Interviewer: The target is a DUF465 domain-containing protein from Xanthomonadales: MGFVEMTNEEWDAVRKHHDALIHMGELELQAEQIRETCHDAKQQQLLKPIEMQMHELDSVIASLPA

The starting minibinder is: SFIKILANRIQKLVKTKNPRLRKKISKYLDIVAKAGNPEQGVELLAEFAKKYADAKKVIEHIEKEAKDDPEAKRLIALIKAKIKS

Predicted structure:
Amino acid sequence: MGFVEMTNEEWDAVRKHHDALIHMGELELQAEQIRETCHDAKQQQLLKPIEMQMHELDSVIASLPA
Amino acid sequence: SFIKILANRIQKLVKTKNPRLRKKISKYLDIVAKAGNPEQGVELLAEFAKKYADAKKVIEHIEKEAKDDPEAKRLIALIKAKIKS
Repeated sequence: MGFVEMTNEEWDAVRKHHDALIHMGELELQAEQIRETCHDAKQQQLLKPIEMQMHELDSVIASLPA
Repeated sequence: SFIKILANRIQKLVKTKNPRLRKKISKYLDIVAKAGNPEQGVELLAEFAKKYADAKKVIEHIEKEAKDDPEAKRLIALIKAKIKS
């Protein structure tokens, strides 16, 4: 018999946490590229939506069961 | 345990240098290491290493740390199969 400590709900929460971090990593790479290639006032216009989306992913992670 | 060793190697080989993201990754890796089911943990960690780290270097390091442990060798075979898929 396998483990009984991880229910389907717990496994689903771990998978959602995993996916959110994968998306955060992709967004961070985009932000890093913008910081390296854009050096004027337009930089903040480009970074703002990425940072908002990362913040939303943080909220998703915070809402997951512990 | 092997899952904890794997998680530690992934954390050290994570591509991002953003310290806030690295902290979030560390917390996630800690959760997976404690999940209690080594085969499910290995699956998630292999997928994570494939995206966030140098998977070949992760494998090299965990093979070295596993030495001749048969359980670790079995789990490493699962990791290699998952990375190839």

Designer: All structures and outcomes here are computed predictions, untested by experiment.

Interviewer: The first step makes p.Leu21Lys, p.Tyr28Phe and p.Pro38Gly in the binder. Its Leu21 touches target Met24, and Pro38 has no steady contact. Tyr28 lies against target His17, His18 and Leu21, hydrogen bonding to His18. Is the predicted binding worse?

Designer: Yes, far worse, so the start remains the parent sequence. No reliable complex emerges. Charging a greasy contact or removing the tyrosine hydroxyl could each be responsible.

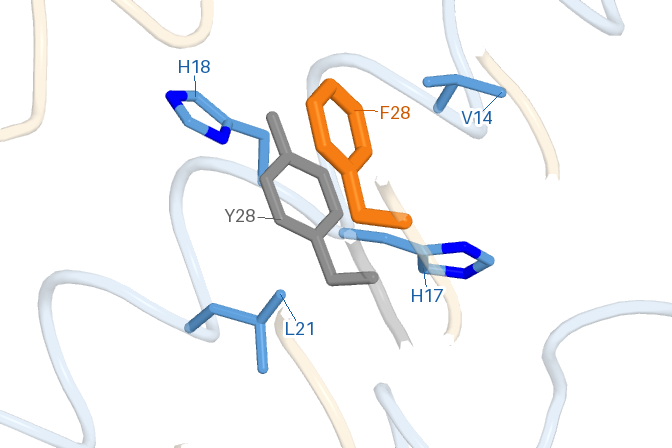
Binder p.Tyr28Phe, old side chain gray and new orange, with target Val14, His17, His18 and Leu21 in blue. These views use one predicted model apiece and draw its polar contacts as dashes; the text counts only contacts that most of the models share.

Interviewer: Binder Lys24 forms a salt bridge with target Asp58, while Lys34 has no steady partner. Would p.Lys24Arg with p.Lys34Arg be a gain or a loss?

Designer: Neither, as modelled, so the parent stays. Arg24 keeps the bridge and reaches target Ile61 and Ala62, while Arg34 remains free. Contacts lost elsewhere may offset the additions.

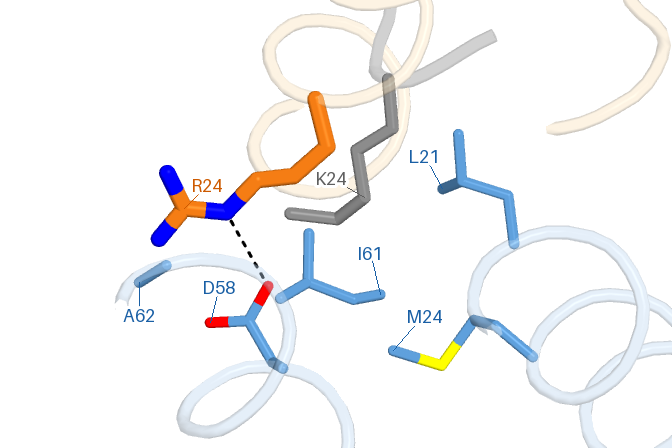
Binder p.Lys24Arg with target Asp58, Ile61 and Ala62.

Interviewer: Binder Gln40 and Leu44 both rest on target Trp11, and Leu44 also meets target His18. Should p.Gln40Phe with p.Leu44Ile count as a gain-of-binding variant?

Designer: No, predicted binding falls sharply, and both are dropped. The binder has no dependable placement. Isoleucine branches near the backbone and may fit this helix site poorly, though Phe40 could also contribute.

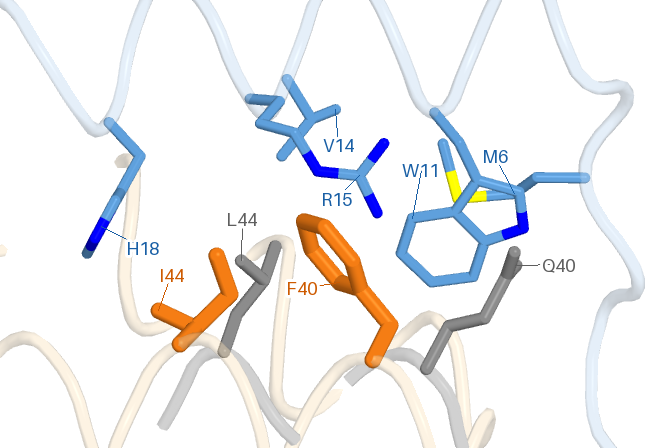
Binder p.Gln40Phe and p.Leu44Ile with target Trp11 and His18.

Interviewer: Next come p.Leu21Gln, at the contact with target Met24, and p.Tyr52Phe. Binder Tyr52 covers target Leu21, Ile22 and Gly25, hydrogen bonding to the backbone there. Is this variant worse than the parent?

Designer: Yes, much worse in the prediction, and it is discarded. Its position is uncertain, perhaps because glutamine suits methionine poorly or because phenylalanine cannot make those hydrogen bonds.

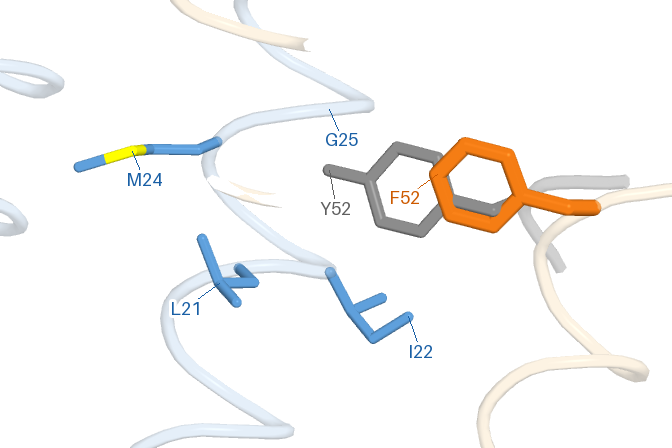
Binder p.Tyr52Phe, laid onto the earlier pose, with target Leu21, Ile22 and Gly25.

Interviewer: Binder Gly36, in a loop, grazes target Phe3, and Leu44 sits on target Trp11 and His18. Is binding worse after p.Gly36Pro and p.Leu44Ile?

Designer: Yes, it is expected to be far worse, so neither stays. No convincing complex forms. Ile44 is again a suspect, but proline could also distort the loop.

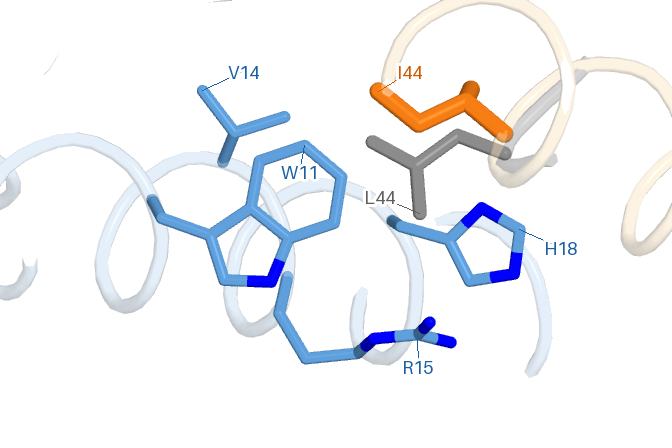
Binder p.Leu44Ile, laid onto the earlier pose, with target Trp11 and His18.

Interviewer: Binder Thr16 brushes target Glu28, Gly36 skims target Phe3, and Tyr52 bonds to the target backbone. Would p.Thr16Ile, p.Gly36Lys and p.Tyr52Leu be a gain or a loss?

Designer: A predicted gain, and this becomes the parent sequence. Ile16 lies against target Gly25, Glu28 and Leu29, Lys36 meets target Glu5, and Leu52 covers target Ile22, Gly25 and Glu26. Added packing from both loops may outweigh the lost hydrogen bonds, though no single mutation can take the credit.

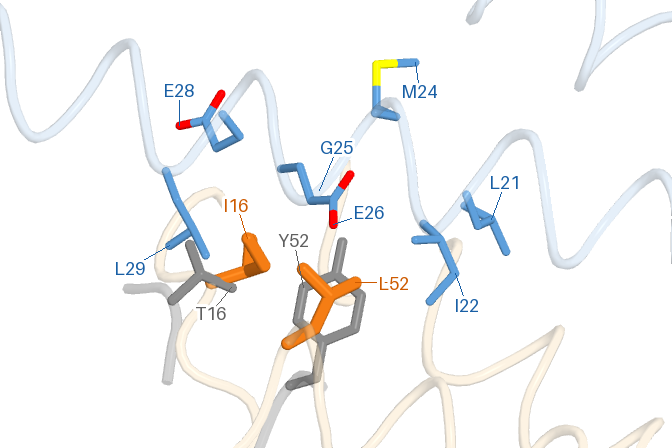
Binder p.Tyr52Leu and p.Thr16Ile with target Ile22, Gly25, Glu26, Glu28 and Leu29.

Interviewer: Binder Lys36 now meets target Glu5, Gly41 just reaches target Trp11, and Phe48 contacts target His18 and Ile22. Do p.Lys36Glu, p.Gly41Glu and p.Phe48Tyr make a gain-of-binding variant?

Designer: No, the computed loss is large, and the parent stands. With no trustworthy arrangement, the candidate causes are repulsion from target Glu5, crowding at target Trp11 and a poorly accommodated tyrosine hydroxyl.

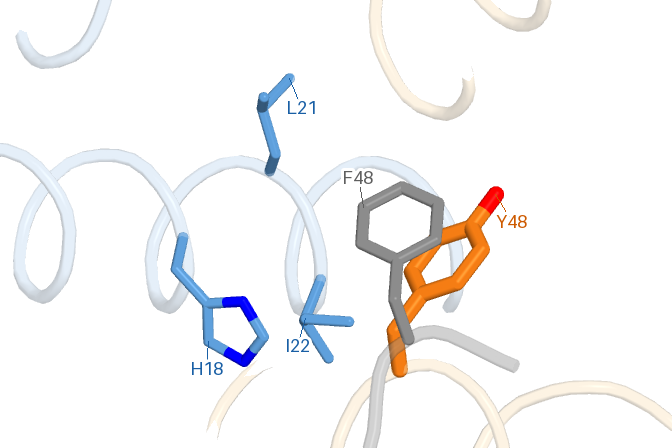
Binder p.Phe48Tyr, laid onto the earlier pose, with target His18, Leu21 and Ile22.

Interviewer: Binder Lys15 and Lys17 lightly touch target Glu32, and Lys15 also grazes target Leu29. Is a variant with p.Lys15Arg, p.Lys17Arg and p.Phe48Ile, replacing the ring on target His18 and Ile22, worse?

Designer: Yes, far worse by prediction, so it is set aside. The docking is unresolved. Both arginines preserve charge, which makes losing the broad aromatic surface the likelier cause.

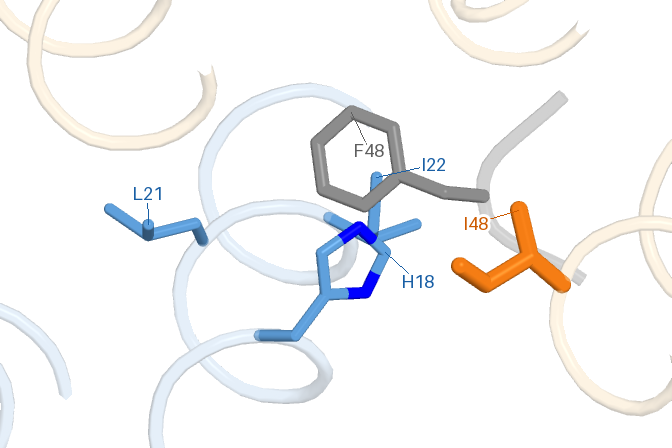
Binder p.Phe48Ile with target His18, Leu21 and Ile22.

Interviewer: Binder Lys15 skirts target Leu29 and Glu32, while binder Leu21 leans on target Met24 and Glu28. Is binding worse after p.Lys15Ser and p.Leu21Lys?

Designer: Yes, modelled binding is much worse, and neither is kept. The binder finds no clear seat. Every polar replacement at its position 21 has accompanied a collapse, suggesting a need for a hydrophobic side chain, although none came alone.

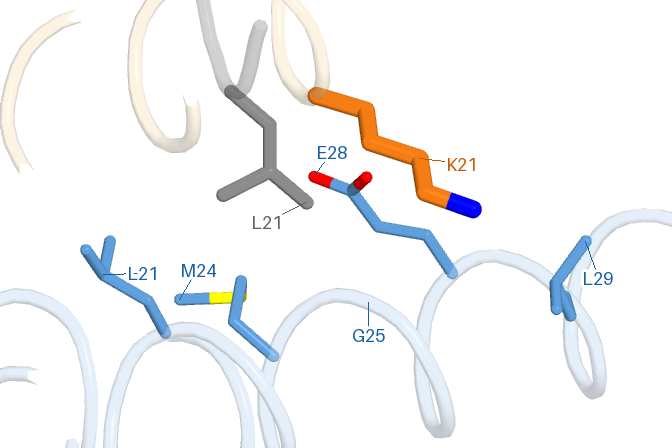
Binder p.Leu21Lys with target Met24 and Glu28.

Interviewer: Binder Ile25 grazes target Leu21. Binder Glu47 hydrogen bonds to target His18 but lies near the like-charged Asp19. Would p.Ile25Glu with p.Glu47Gln be a gain or a loss?

Designer: A large predicted loss, leaving the parent unchanged. No reliable structure shows why. Glutamine can still hydrogen bond, so I suspect the charge introduced beside the target's leucine.

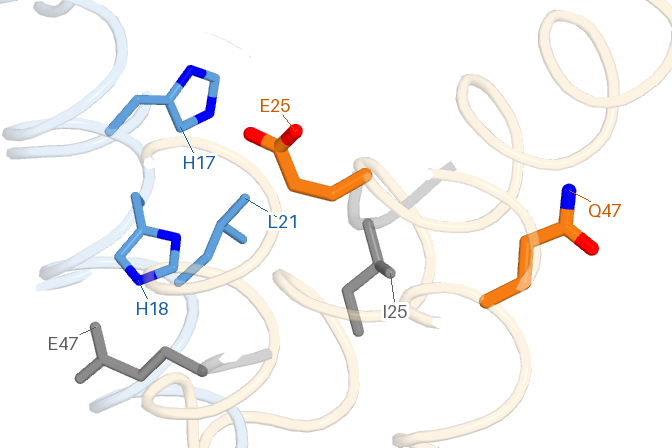
Binder p.Glu47Gln and p.Ile25Glu, laid onto the earlier pose, with target His17, His18 and Leu21.

Interviewer: Binder Leu21 contacts target Met24 and Glu28, and Gln40 rests on target Trp11. Should p.Leu21Ile with p.Gln40Arg be considered a gain-of-binding variant?

Designer: Yes, it gains predicted binding and becomes the parent. Both positions keep their partners. Binder Ile25 and Phe48 settle against target Leu21, though Phe48 leaves target His18. Isoleucine preserves the greasy contact, and arginine may lie favorably against the tryptophan ring, but their effects are not separated.

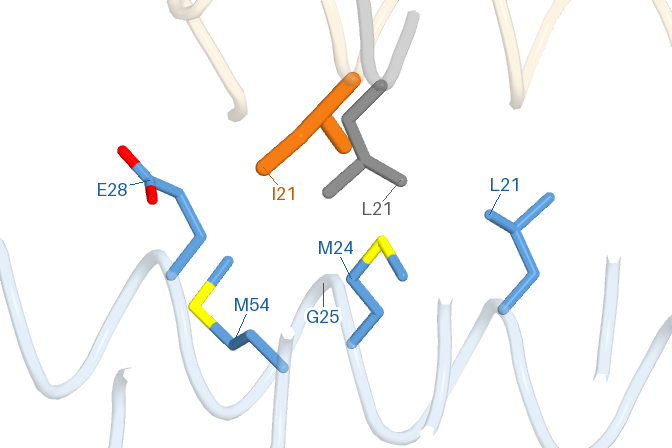
Binder p.Leu21Ile with target Leu21, Met24 and Glu28.

Interviewer: Binder Tyr28 hydrogen bonds to target His18, and Leu52 covers target Ile22, Gly25 and Glu26. Is the variant with p.Tyr28Phe and p.Leu52Ser worse?

Designer: Yes, far worse as computed, and it is dropped. The complex is no longer well defined. Phenylalanine lacks the bonding hydroxyl and serine offers little packing surface, so either could explain it.

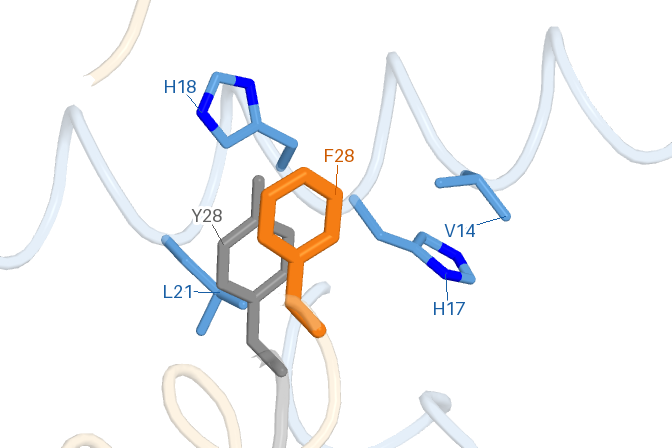
Binder p.Tyr28Phe with target His17, His18 and Leu21.

Interviewer: In this parent, binder Lys36 touches target Phe3, while Glu47 bridges to target Arg15 and hydrogen bonds to His18. Is binding worse after p.Lys36Tyr and p.Glu47Thr?

Designer: Yes, it is predicted to bind worse, so the parent stays. Tyr36 contacts target Phe3 and Glu5. Thr47 still touches target His18 but makes neither polar interaction, which plausibly costs more than the tyrosine adds.

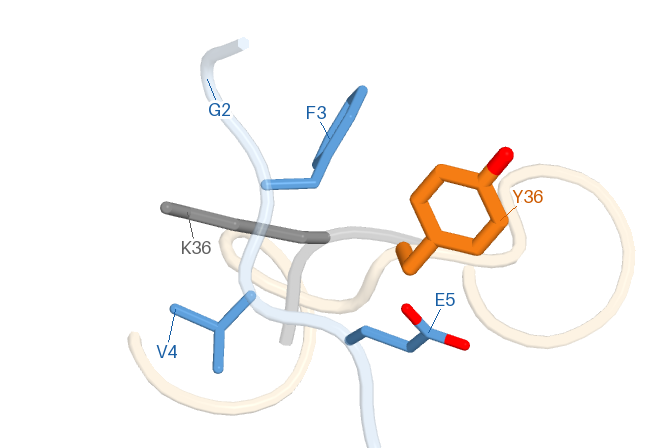
Binder p.Lys36Tyr with target Phe3, Val4 and Glu5.

Interviewer: Binder Lys24 pairs with target Asp58, and Leu44 lies against target Trp11, Arg15 and His18. Would p.Lys24Leu with p.Leu44Met be a gain or a loss?

Designer: Neither one in the prediction, and they are not carried forward. Leu24 only skims the target, while Met44 trades target Trp11 for Val14. The salt bridge seems dispensable, and flexible methionine may fit where isoleucine might not.

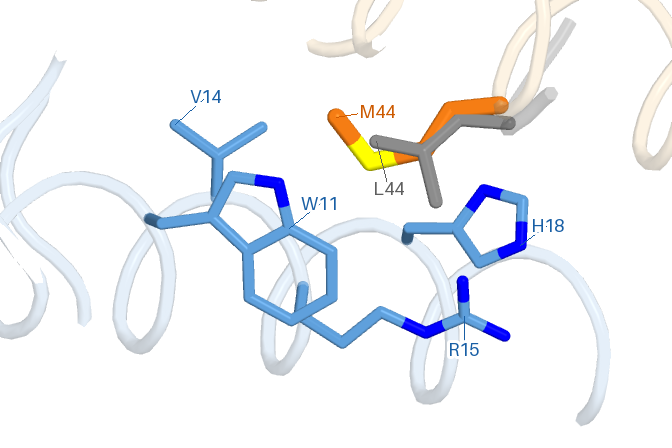
Binder p.Leu44Met with target Trp11, Val14, Arg15 and His18.

Interviewer: Binder Lys24 still pairs with target Asp58, and loop residue Asn37 touches target Trp11. Is p.Lys24His with p.Asn37Asp a gain-of-binding variant?

Designer: No, the modelled effect is neutral, so the parent remains. His24 hydrogen bonds to target Asp58 and touches Ile61, while Asp37 stays on target Trp11. Similar contacts probably replace the old ones.

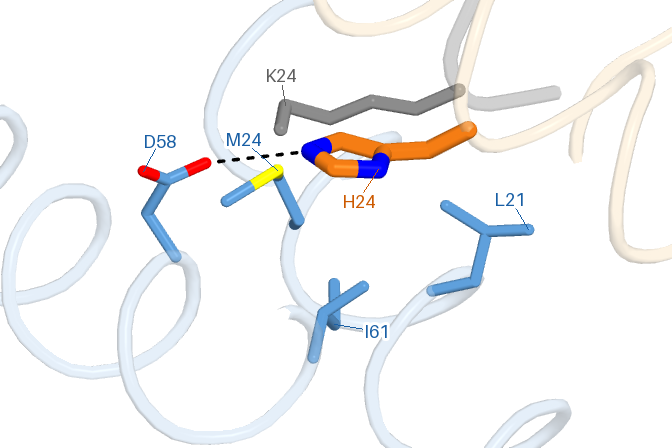
Binder p.Lys24His with target Asp58 and Ile61.

Interviewer: Binder Ile21 sits on target Met24 and Glu28. Binder Glu47 engages target Arg15 and His18, close to Asp19. Is the variant with p.Ile21Leu and p.Glu47Asp worse?

Designer: No, it is predicted to be better and becomes the parent. The restored leucine keeps the same partners. The shorter Asp47 holds target His18 and loses the Arg15 bridge, but may escape repulsion from Asp19. Elsewhere, binder Lys17 pairs with target Glu32, Asn18 bonds to target Glu28, and Lys24 moves from target Asp58 to the backbone of Ile61. Either mutation could drive these shifts.

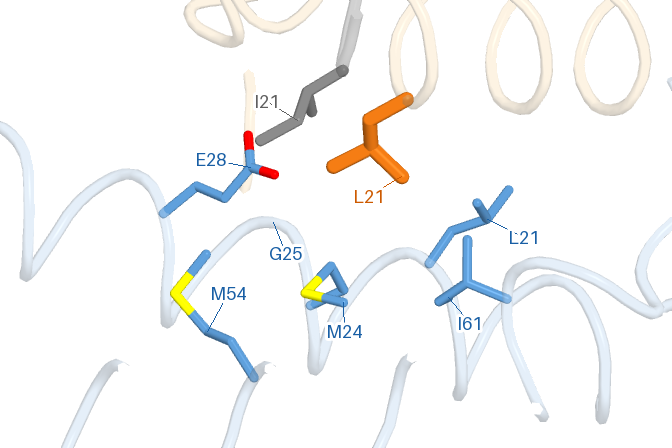
Binder p.Ile21Leu with target Met24 and Glu28.

Interviewer: Binder Lys24 now hydrogen bonds to the backbone of target Ile61, Ala62 and Leu64, while Ser85 has no lasting contact. Is binding worse after p.Lys24Arg and p.Ser85Ala?

Designer: Yes, expected binding is worse, and both are dropped. Arg24 bridges to target Asp58 and touches Ile61 without those backbone bonds, while Ala85 stays free. Arginine may have been harmless earlier because lysine had no such bonds to lose.

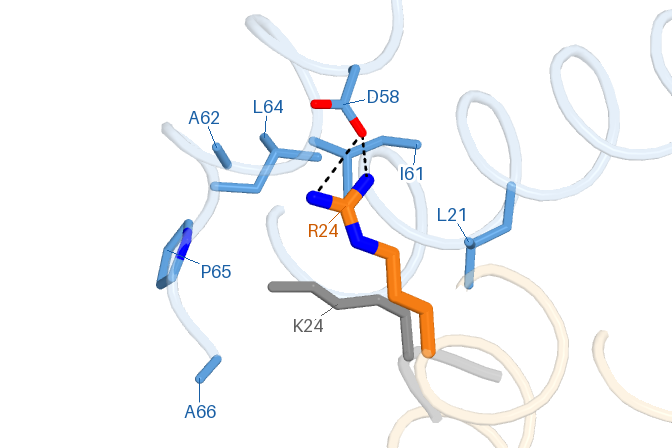
Binder p.Lys24Arg with target Asp58, Ile61, Ala62 and Leu64.

Interviewer: Which design is best overall?

Designer: The one carrying p.Thr16Ile, p.Gly36Lys, p.Gln40Arg, p.Glu47Asp and p.Tyr52Leu. It has a confidently modelled interface and is predicted to bind far better than the start: SFIKILANRIQKLVKIKNPRLRKKISKYLDIVAKAKNPERGVELLADFAKKLADAKKVIEHIEKEAKDDPEAKRLIALIKAKIKS

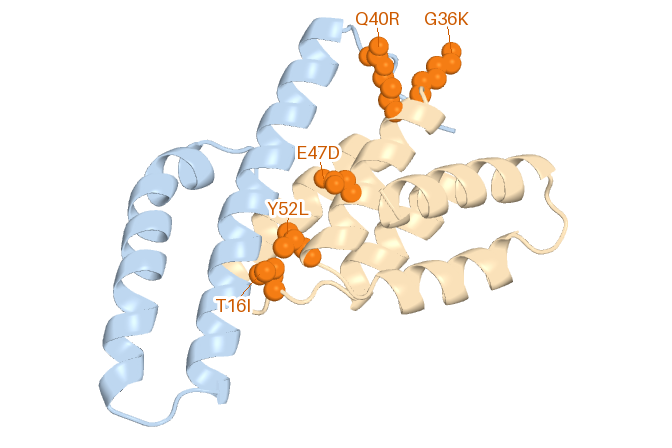
The final complex, target pale blue and binder pale orange, with side chains that differ from the start as orange spheres.

Interviewer: What does this target want from a binder?

Designer: The predictions favor hydrophobic cover along the target helix from His18 to Leu29, supplied by binder Ile16, Ile25, Phe48, Leu52 and leucine or isoleucine at 21. They favor hydrogen bonds to target His18 from binder Tyr28 and a short acid at 47, with Leu44 and Arg40 against target Trp11. At the edges, binder Lys36 lies along target Phe3 to Glu5, and Lys17 pairs with target Glu32. Binder position 24 seems tolerant until its lysine reaches the target backbone.

They disfavor polar residues at binder positions 21 and 25, isoleucine at 44, serine at 52, replacing Phe48, and removing the Tyr28 hydroxyl or the acid at 47. Those mutations always came with others, so each warning is an inference.